The target was a bacterial polymer-forming cytoskeletal protein, or possibly one domain of it. The site lay mostly on its strands, where hydrophobic side chains were bordered by charged residues and loops.

Target sequence: MANTTIGSSIVIEGEITSQEAVVVQGTVKGKIETSQSVFVENSATVEADVTGESVEVSGNVTGNVDAQTRVEIKAEGSMVGDVKSPRILIADGARYKGSIDMGQ

Starting nanobody: QVQLQESGGGLVQAGGSLRLSCKASGIILSSAQVTWYRQAPGKERELVALIVGKTGIYTVDSVKGRFTISRDNVQNTVYLEMNNLKPEDTAVYYCNAYDFSAERDYWGQGTQVTVSS

Co-folded model of the target and the binder:
Amino acid sequence: MANTTIGSSIVIEGEITSQEAVVVQGTVKGKIETSQSVFVENSATVEADVTGESVEVSGNVTGNVDAQTRVEIKAEGSMVGDVKSPRILIADGARYKGSIDMGQ
Amino acid sequence: QVQLQESGGGLVQAGGSLRLSCKASGIILSSAQVTWYRQAPGKERELVALIVGKTGIYTVDSVKGRFTISRDNVQNTVYLEMNNLKPEDTAVYYCNAYDFSAERDYWGQGTQVTVSS
């Protein structure tokens, strides 16, 4: 499986639509939508609504996250916004503020 | 060997209260994420509330103010206190514990909650 990587020096303001996994190391403002997983790495800043199969947050997310199977906020991750997913994992040390709802 | 045992379900009239318990052996619940799920007939299982770490408590909006999740570390037990119950709260309630170090879920067998009008 190929993935799409948004490198740490990249700033995108717009909408990303993909059928592959999306790895964010840089800055995205707007929207990320994929049919596969989204990885927000610890260097990333995402000010966007994020839709994917699964979403893993190790960096900073401001916006709503909608995942088909699971959202995980890692210990180093920070998120502000609403999470909609059948499974939600918030590691000890993660910073999360927002509402949690089932995606279905 | 990890075991989770839910208890405290039953039949209650609308407006009533129940307290569910999830008692664990083989895993320390204070080191896990513990999540209550529920599944109504003909519906998919849905997250209700979760507790993790010292201060991580989250509840879904549909039950906020009515349901409270808590943990007793001495008894190794997580509770779901359910107040002002409504017929739409009728479901089998499941306890899930996720062990971050093992990256494994453990599930209880579920306890039935039935809210009559």

All structures and outcomes were computed rather than measured. Numbering runs sequentially along each chain, not by an antibody scheme. Each variant was built on and compared with the template, the best design up to that point.

## Variant 1: position 58

The first replacement was tyrosine 58 to leucine, in the nanobody's CDR2. Tyr58 had rested against the target's Ile90, Tyr96 and Ile100. For predicted binding, the change was strongly detrimental. No reliable complex emerged, suggesting that leucine could not cover this hydrophobic patch as a flat ring did.

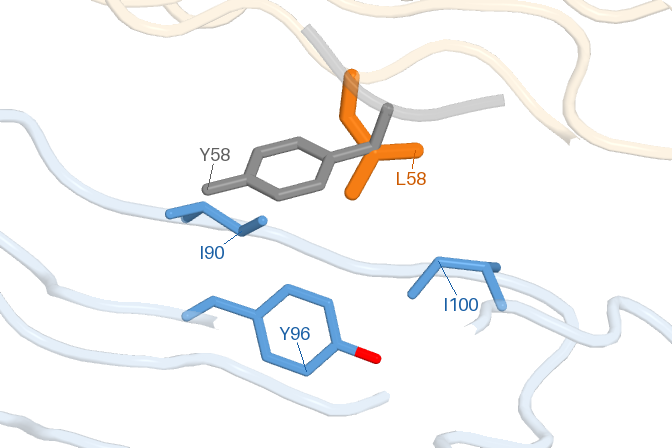
Tyrosine 58 to leucine beside Ile90, Tyr96 and Ile100, with the old side chain gray, the new one orange and target residues blue. In every panel, a dashed line is a polar contact in that particular model; the text goes by what most predictions agree on, which may be fewer bonds.

## Variant 2: position 98

In CDR3, tyrosine 98 to glutamate changed a residue lying against the target's Leu89. Taken on its own, it appeared to disfavor modelled binding greatly. The nanobody could not be placed with confidence; a carboxylate was probably a poor neighbor for leucine.

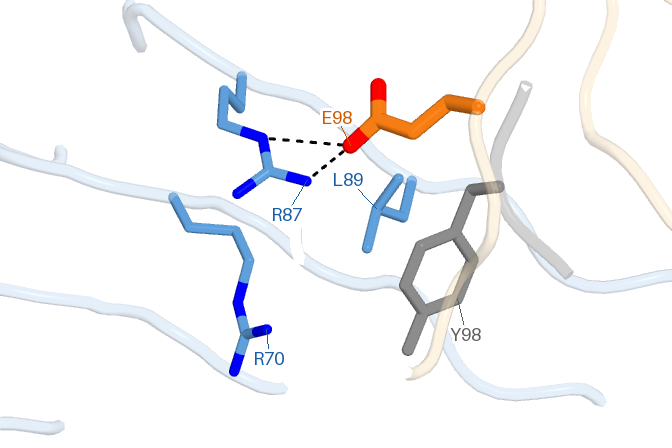
Tyrosine 98 to glutamate, with the target's Arg70, Arg87 and Leu89.

## Variant 3: position 105

Aspartate 105 to serine altered the CDR3 residue that formed a salt bridge with the target's Arg87. According to the model, it likely diminished binding sharply. The binding arrangement became uncertain, plausibly because short, neutral serine could not supply the charge pairing.

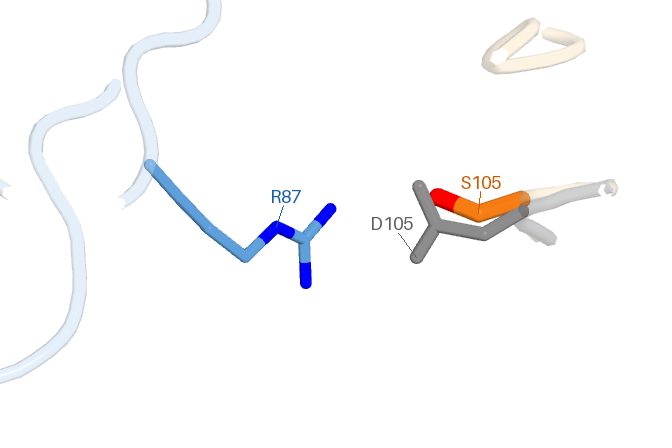
Aspartate 105 to serine near the target's Arg87, overlaid on the template's pose.

## Variant 4: position 53

Glycine 53 to asparagine added a side chain where CDR2 only grazed the target's Asp92. The variant was predicted to bind better and became the template. Asn53 lay against Asp92 and hydrogen-bonded to it, a natural pairing of amide and carboxylate that may explain the gain. The nanobody's Leu50 also reached the target's Ile88 and Ile100, while its Leu47 lost contact with the target's Met102.

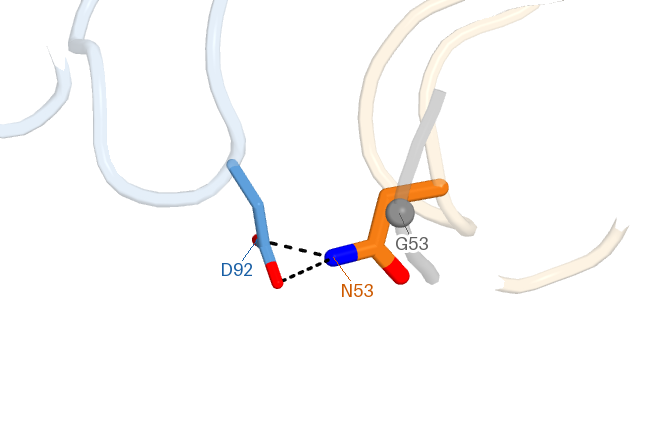
Glycine 53 to asparagine beside the target's Asp92.

## Variant 5: position 52

Valine 52 to threonine introduced a hydroxyl into a CDR2 side chain touching the target's Ile90. Predicted affinity was about the same, and the template stood. Threonine, shaped much like valine, kept that contact, although the neighboring Asn53 lost its hydrogen bond to the target's Asp92.

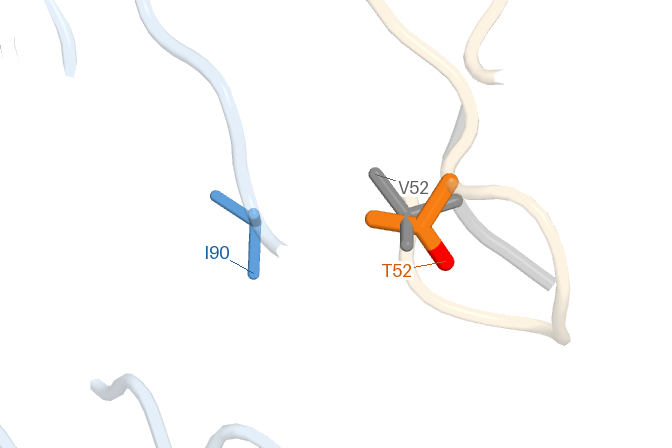
Valine 52 to threonine beside the target's Ile90.

## Variant 6: position 58

Next came tyrosine 58 to valine. In this template, Tyr58 both covered its hydrophobic patch and hydrogen-bonded to the backbone of the target's Tyr96. Modelled in complex, the variant seemed a much weaker binder. Val58 retained the target's Tyr96 and Ile100 but lost Ile90 and the hydrogen bond, and the nanobody's Leu50 left Ile100. Valine was probably too small to span the patch.

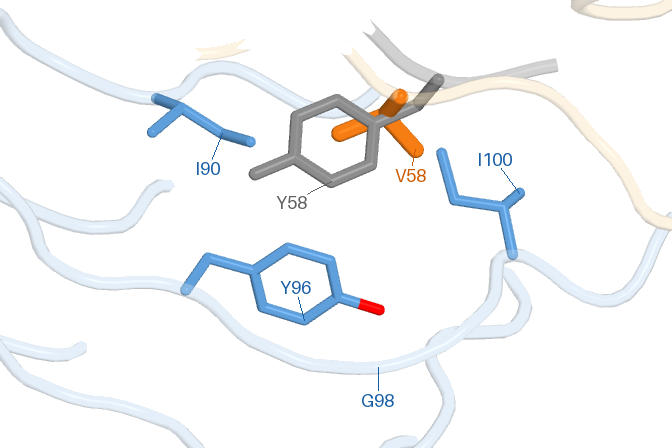
Tyrosine 58 to valine, with the target's Ile90, Tyr96, Gly98 and Ile100.

## Variant 7: position 98

Tyrosine 98 to arginine put a positive charge in place of the ring on the target's Leu89. As far as predicted binding went, it was highly detrimental. No dependable pose was found. Since both charges had now fared badly, losing tyrosine probably mattered more than the sign of the charge.

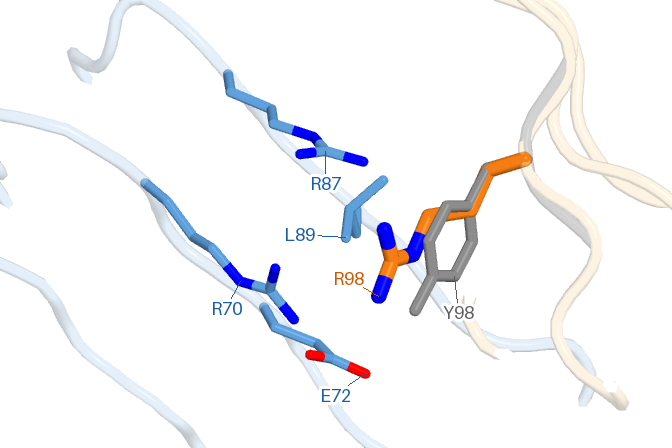
Tyrosine 98 to arginine, overlaid on the template's pose near the target's Arg70, Glu72, Arg87 and Leu89.

## Variant 8: positions 33, 100 and 105

This variant combined glutamine 33 to glutamate, phenylalanine 100 to histidine and aspartate 105 to tyrosine. Gln33, in CDR1, had hydrogen-bonded to the backbone of the target's Ile88 and Ile90 and touched Leu89. Phe100, in CDR3, had contacted the target's Leu89, Ile90 and Ala91, while Asp105 paired with Arg87. Together, the replacements appeared to disfavor modelled binding strongly, leaving no credible complex. Glutamate lacks glutamine's hydrogen-bond donor, histidine is more polar than phenylalanine, and tyrosine is uncharged, but their separate effects could not be resolved.

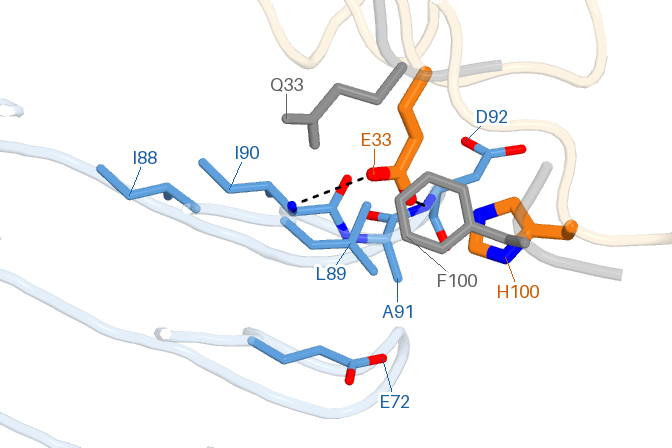
Glutamine 33 to glutamate and phenylalanine 100 to histidine, with the target's Glu72 and Ile88 through Asp92.

## Variant 9: positions 58, 98 and 100

Tyrosine 58 to glutamine, tyrosine 98 to glutamine and phenylalanine 100 to valine were made together. The three rings had covered the target's Leu89, Ile90, Ala91, Tyr96 and Ile100. By the model's account, binding was likely much diminished. The pose was unresolved, perhaps because so much aromatic surface went at once, though no single replacement could be blamed.

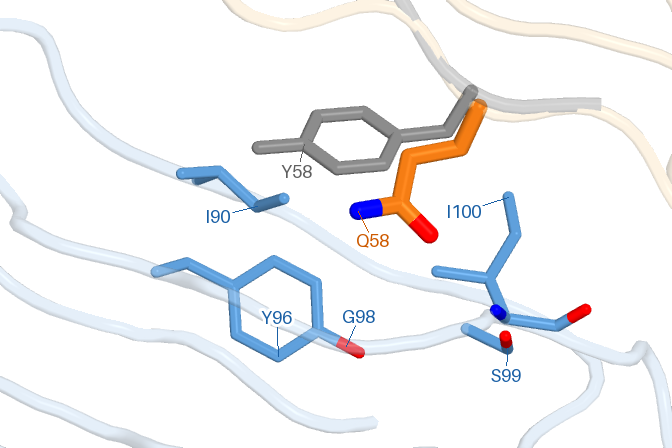
Tyrosine 58 to glutamine, overlaid on the template's pose near the target's Ile90, Tyr96 and Ile100.

## Variant 10: position 98

Tyrosine 98 to phenylalanine removed only the hydroxyl from the ring on the target's Leu89. The prediction was a far poorer binder than the template, with no trustworthy pose. This implied a role for the hydroxyl, although the template's contacts did not explain it.

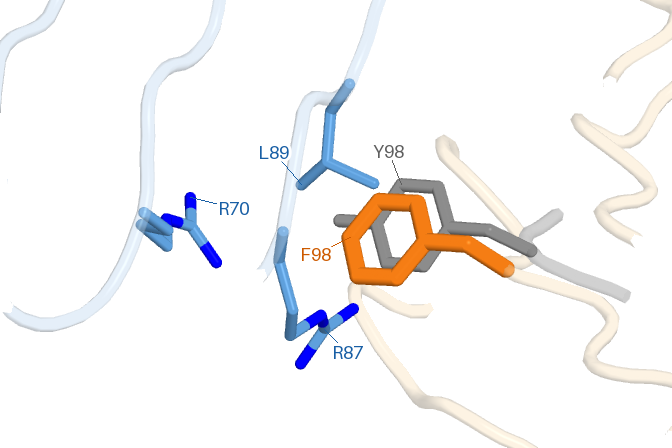
Tyrosine 98 to phenylalanine, with the target's Arg70, Arg87 and Leu89.

## Variant 11: position 98

Tyrosine 98 to leucine exchanged the ring against the target's Leu89 for a branched aliphatic group. Predicted affinity was greatly reduced. No convincing complex formed, so hydrophobicity alone seemed insufficient here.

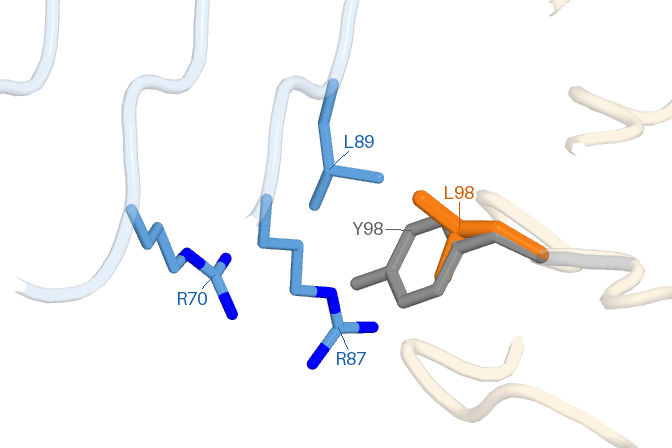
Tyrosine 98 to leucine, overlaid on the template's pose near the target's Arg70, Arg87 and Leu89.

## Variant 12: position 98

Tyrosine 98 to tryptophan enlarged the aromatic group next to the target's Leu89. The modelled variant seemed a far weaker binder and had no well-defined placement. Tryptophan offers a ring and a donor, but perhaps not in the geometry that tyrosine provided.

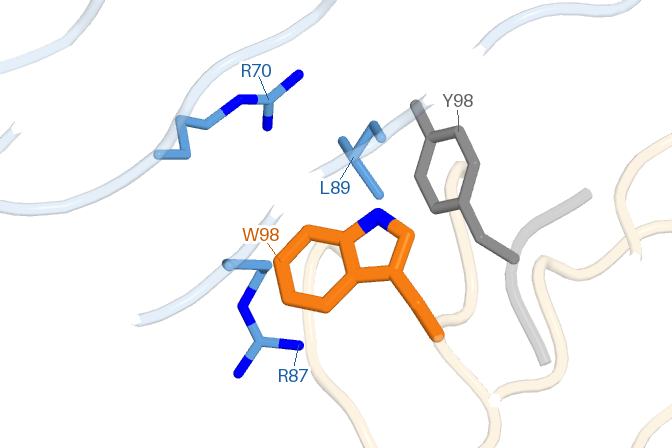
Tyrosine 98 to tryptophan, with the target's Arg70, Arg87 and Leu89.

## Variant 13: position 58

Tyrosine 58 to arginine placed a long, charged side chain where the ring had met the target's Ile90, Tyr96 and Ile100. For predicted binding this was detrimental, though less so than leucine or valine had been. Arg58 kept the backbone hydrogen bond and contacts with the target's Tyr96 and Ile100, but lost Ile90. The nanobody's Leu50 also left the target's Ile88 and Ile100. Arginine's length and flat tip may have partly imitated a ring.

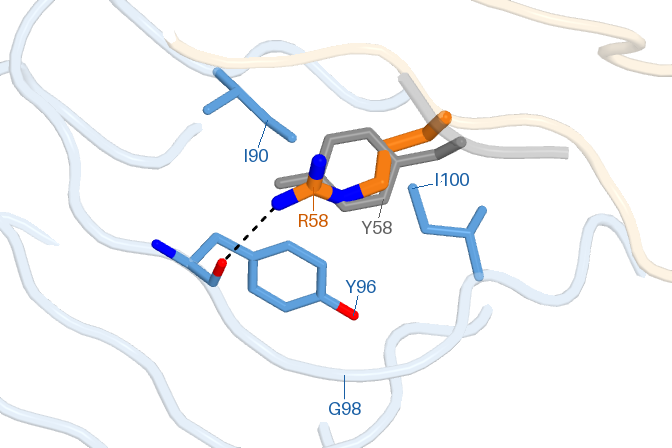
Tyrosine 58 to arginine, with the target's Ile90, Tyr96, Gly98 and Ile100.

## Variant 14: positions 53, 57 and 58

Three CDR2 replacements were combined: asparagine 53 to glycine, isoleucine 57 to proline and tyrosine 58 to phenylalanine. Asn53 had bonded to the target's Asp92, Ile57 had made no lasting contact, and Tyr58 had covered the hydrophobic patch. Taken together, they appeared to favor modelled binding, and all three entered the template.

Phe58 kept the target's Ile90, Tyr96 and Ile100 without the backbone hydrogen bond, and Gly53 only brushed Asp92. The nanobody's Thr55 gained a hydrogen bond to the backbone of the target's Ala94. Pro57 made no persistent contact but may have stiffened the loop. Credit could not be assigned to one replacement.

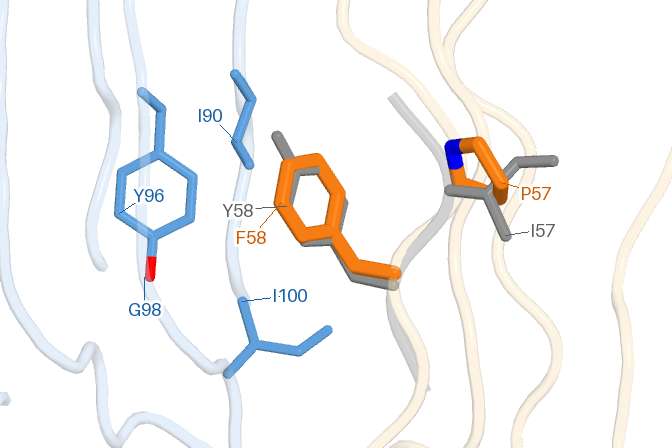
Tyrosine 58 to phenylalanine and isoleucine 57 to proline, with the target's Ile90, Tyr96, Gly98 and Ile100.

## Variant 15: position 100

Phenylalanine 100 to asparagine changed the ring resting on the target's Ile90 and Ala91. The model indicated that this likely diminished binding. Asn100 lost both contacts and merely skimmed the target's Glu72, presumably being too small and polar for that nonpolar surface.

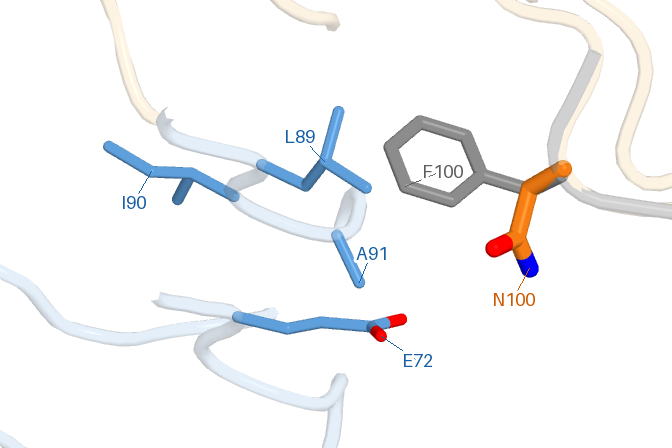
Phenylalanine 100 to asparagine, with the target's Glu72, Leu89, Ile90 and Ala91.

## Variant 16: position 53

Glycine 53 to asparagine was tested in the new template, where glycine scarcely reached the target's Asp92. The variant was predicted to be on par with the template, so glycine stayed. The contact and hydrogen bond with Asp92 returned, but their value apparently depended on the surrounding loop.

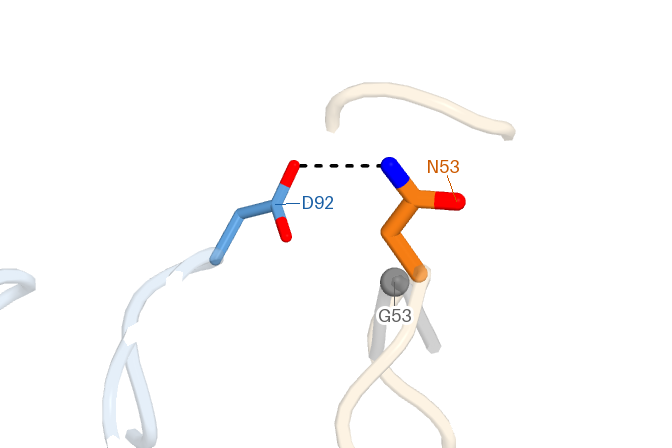
Glycine 53 to asparagine near the target's Asp92.

## Variant 17: position 52

Valine 52 to threonine was also revisited, with valine still touching the target's Ile90. Predicted affinity improved, and this variant became the template. Thr52 preserved the contact and added a hydrogen bond to the Ile90 backbone. That bond had been absent in variant 5, which probably explained the different outcomes.

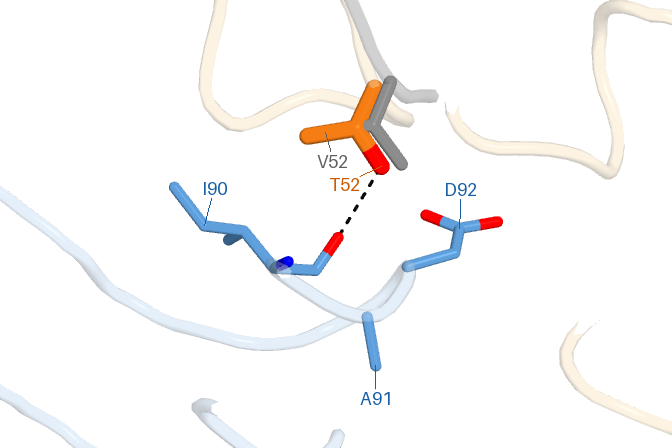
Valine 52 to threonine, with the target's Ile90, Ala91 and Asp92.

## Variant 18: position 105

Aspartate 105 to leucine made the partner of the target's Arg87 nonpolar. In the modelled complex, the variant seemed a much weaker binder. Leu105 hardly reached the arginine. As with serine, the lost salt bridge was the likely cause.

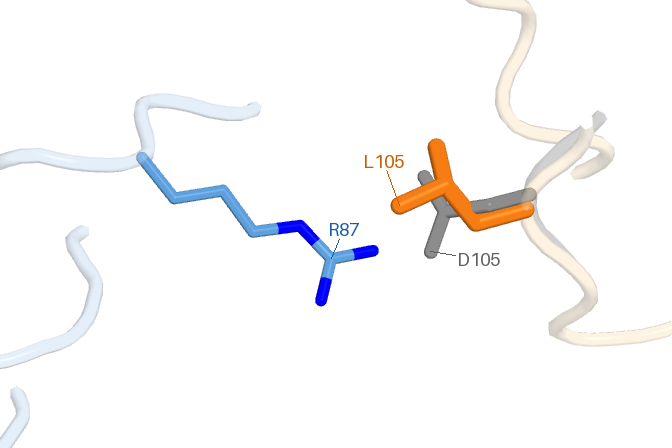
Aspartate 105 to leucine beside the target's Arg87.

## Variant 19: positions 52, 53 and 98

Threonine 52 to lysine was combined with glycine 53 to serine and tyrosine 98 to aspartate. Thr52 had bonded to the target's Ile90, Gly53 had grazed Asp92, and Tyr98 had lain against Arg87 and Leu89. For predicted binding, the combination was severely detrimental and gave no reliable pose. Earlier variants suggested that losing Tyr98 could suffice, but the other replacements may have contributed.

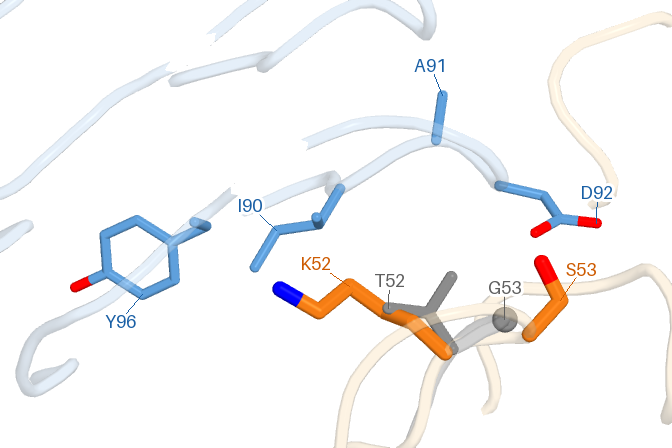
Threonine 52 to lysine and glycine 53 to serine, overlaid on the template's pose near the target's Ile90, Ala91, Asp92 and Tyr96.

## What the predictions favored

Variant 17 was the best design overall, with a confidently modelled interface and far better predicted binding than the start. It carried valine 52 to threonine, isoleucine 57 to proline and tyrosine 58 to phenylalanine.

Final nanobody: QVQLQESGGGLVQAGGSLRLSCKASGIILSSAQVTWYRQAPGKERELVALITGKTGPFTVDSVKGRFTISRDNVQNTVYLEMNNLKPEDTAVYYCNAYDFSAERDYWGQGTQVTVSS

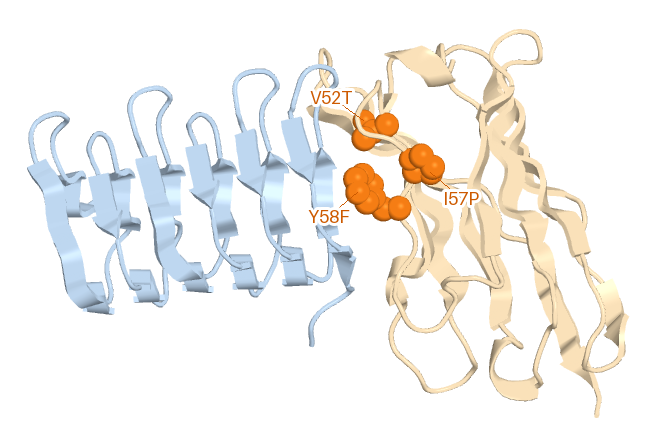
The final complex, with the target pale blue, the nanobody pale orange and side chains differing from the start as orange spheres.

The predictions favored an aromatic ring at nanobody position 58, over the target's Ile90, Tyr96 and Ile100, and phenylalanine at 100, against Ile90 and Ala91. They favored tyrosine specifically at 98, beside the target's Arg87 and Leu89, and aspartate at 105 to pair with Arg87.

The nanobody's Gln33, Thr52 and Thr55 supplied hydrogen bonds to the target backbone, and its Glu46, Leu47, Leu50 and Val60 extended the contact surface, although of these only position 52 was tested alone. Threonine there was favored in the loop carrying Pro57 and Phe58, where position 53 accepted glycine or asparagine. The changes to avoid were nonaromatic side chains at 58, a small polar residue at 100, loss of the charge at 105, and every tested substitute for Tyr98, even phenylalanine.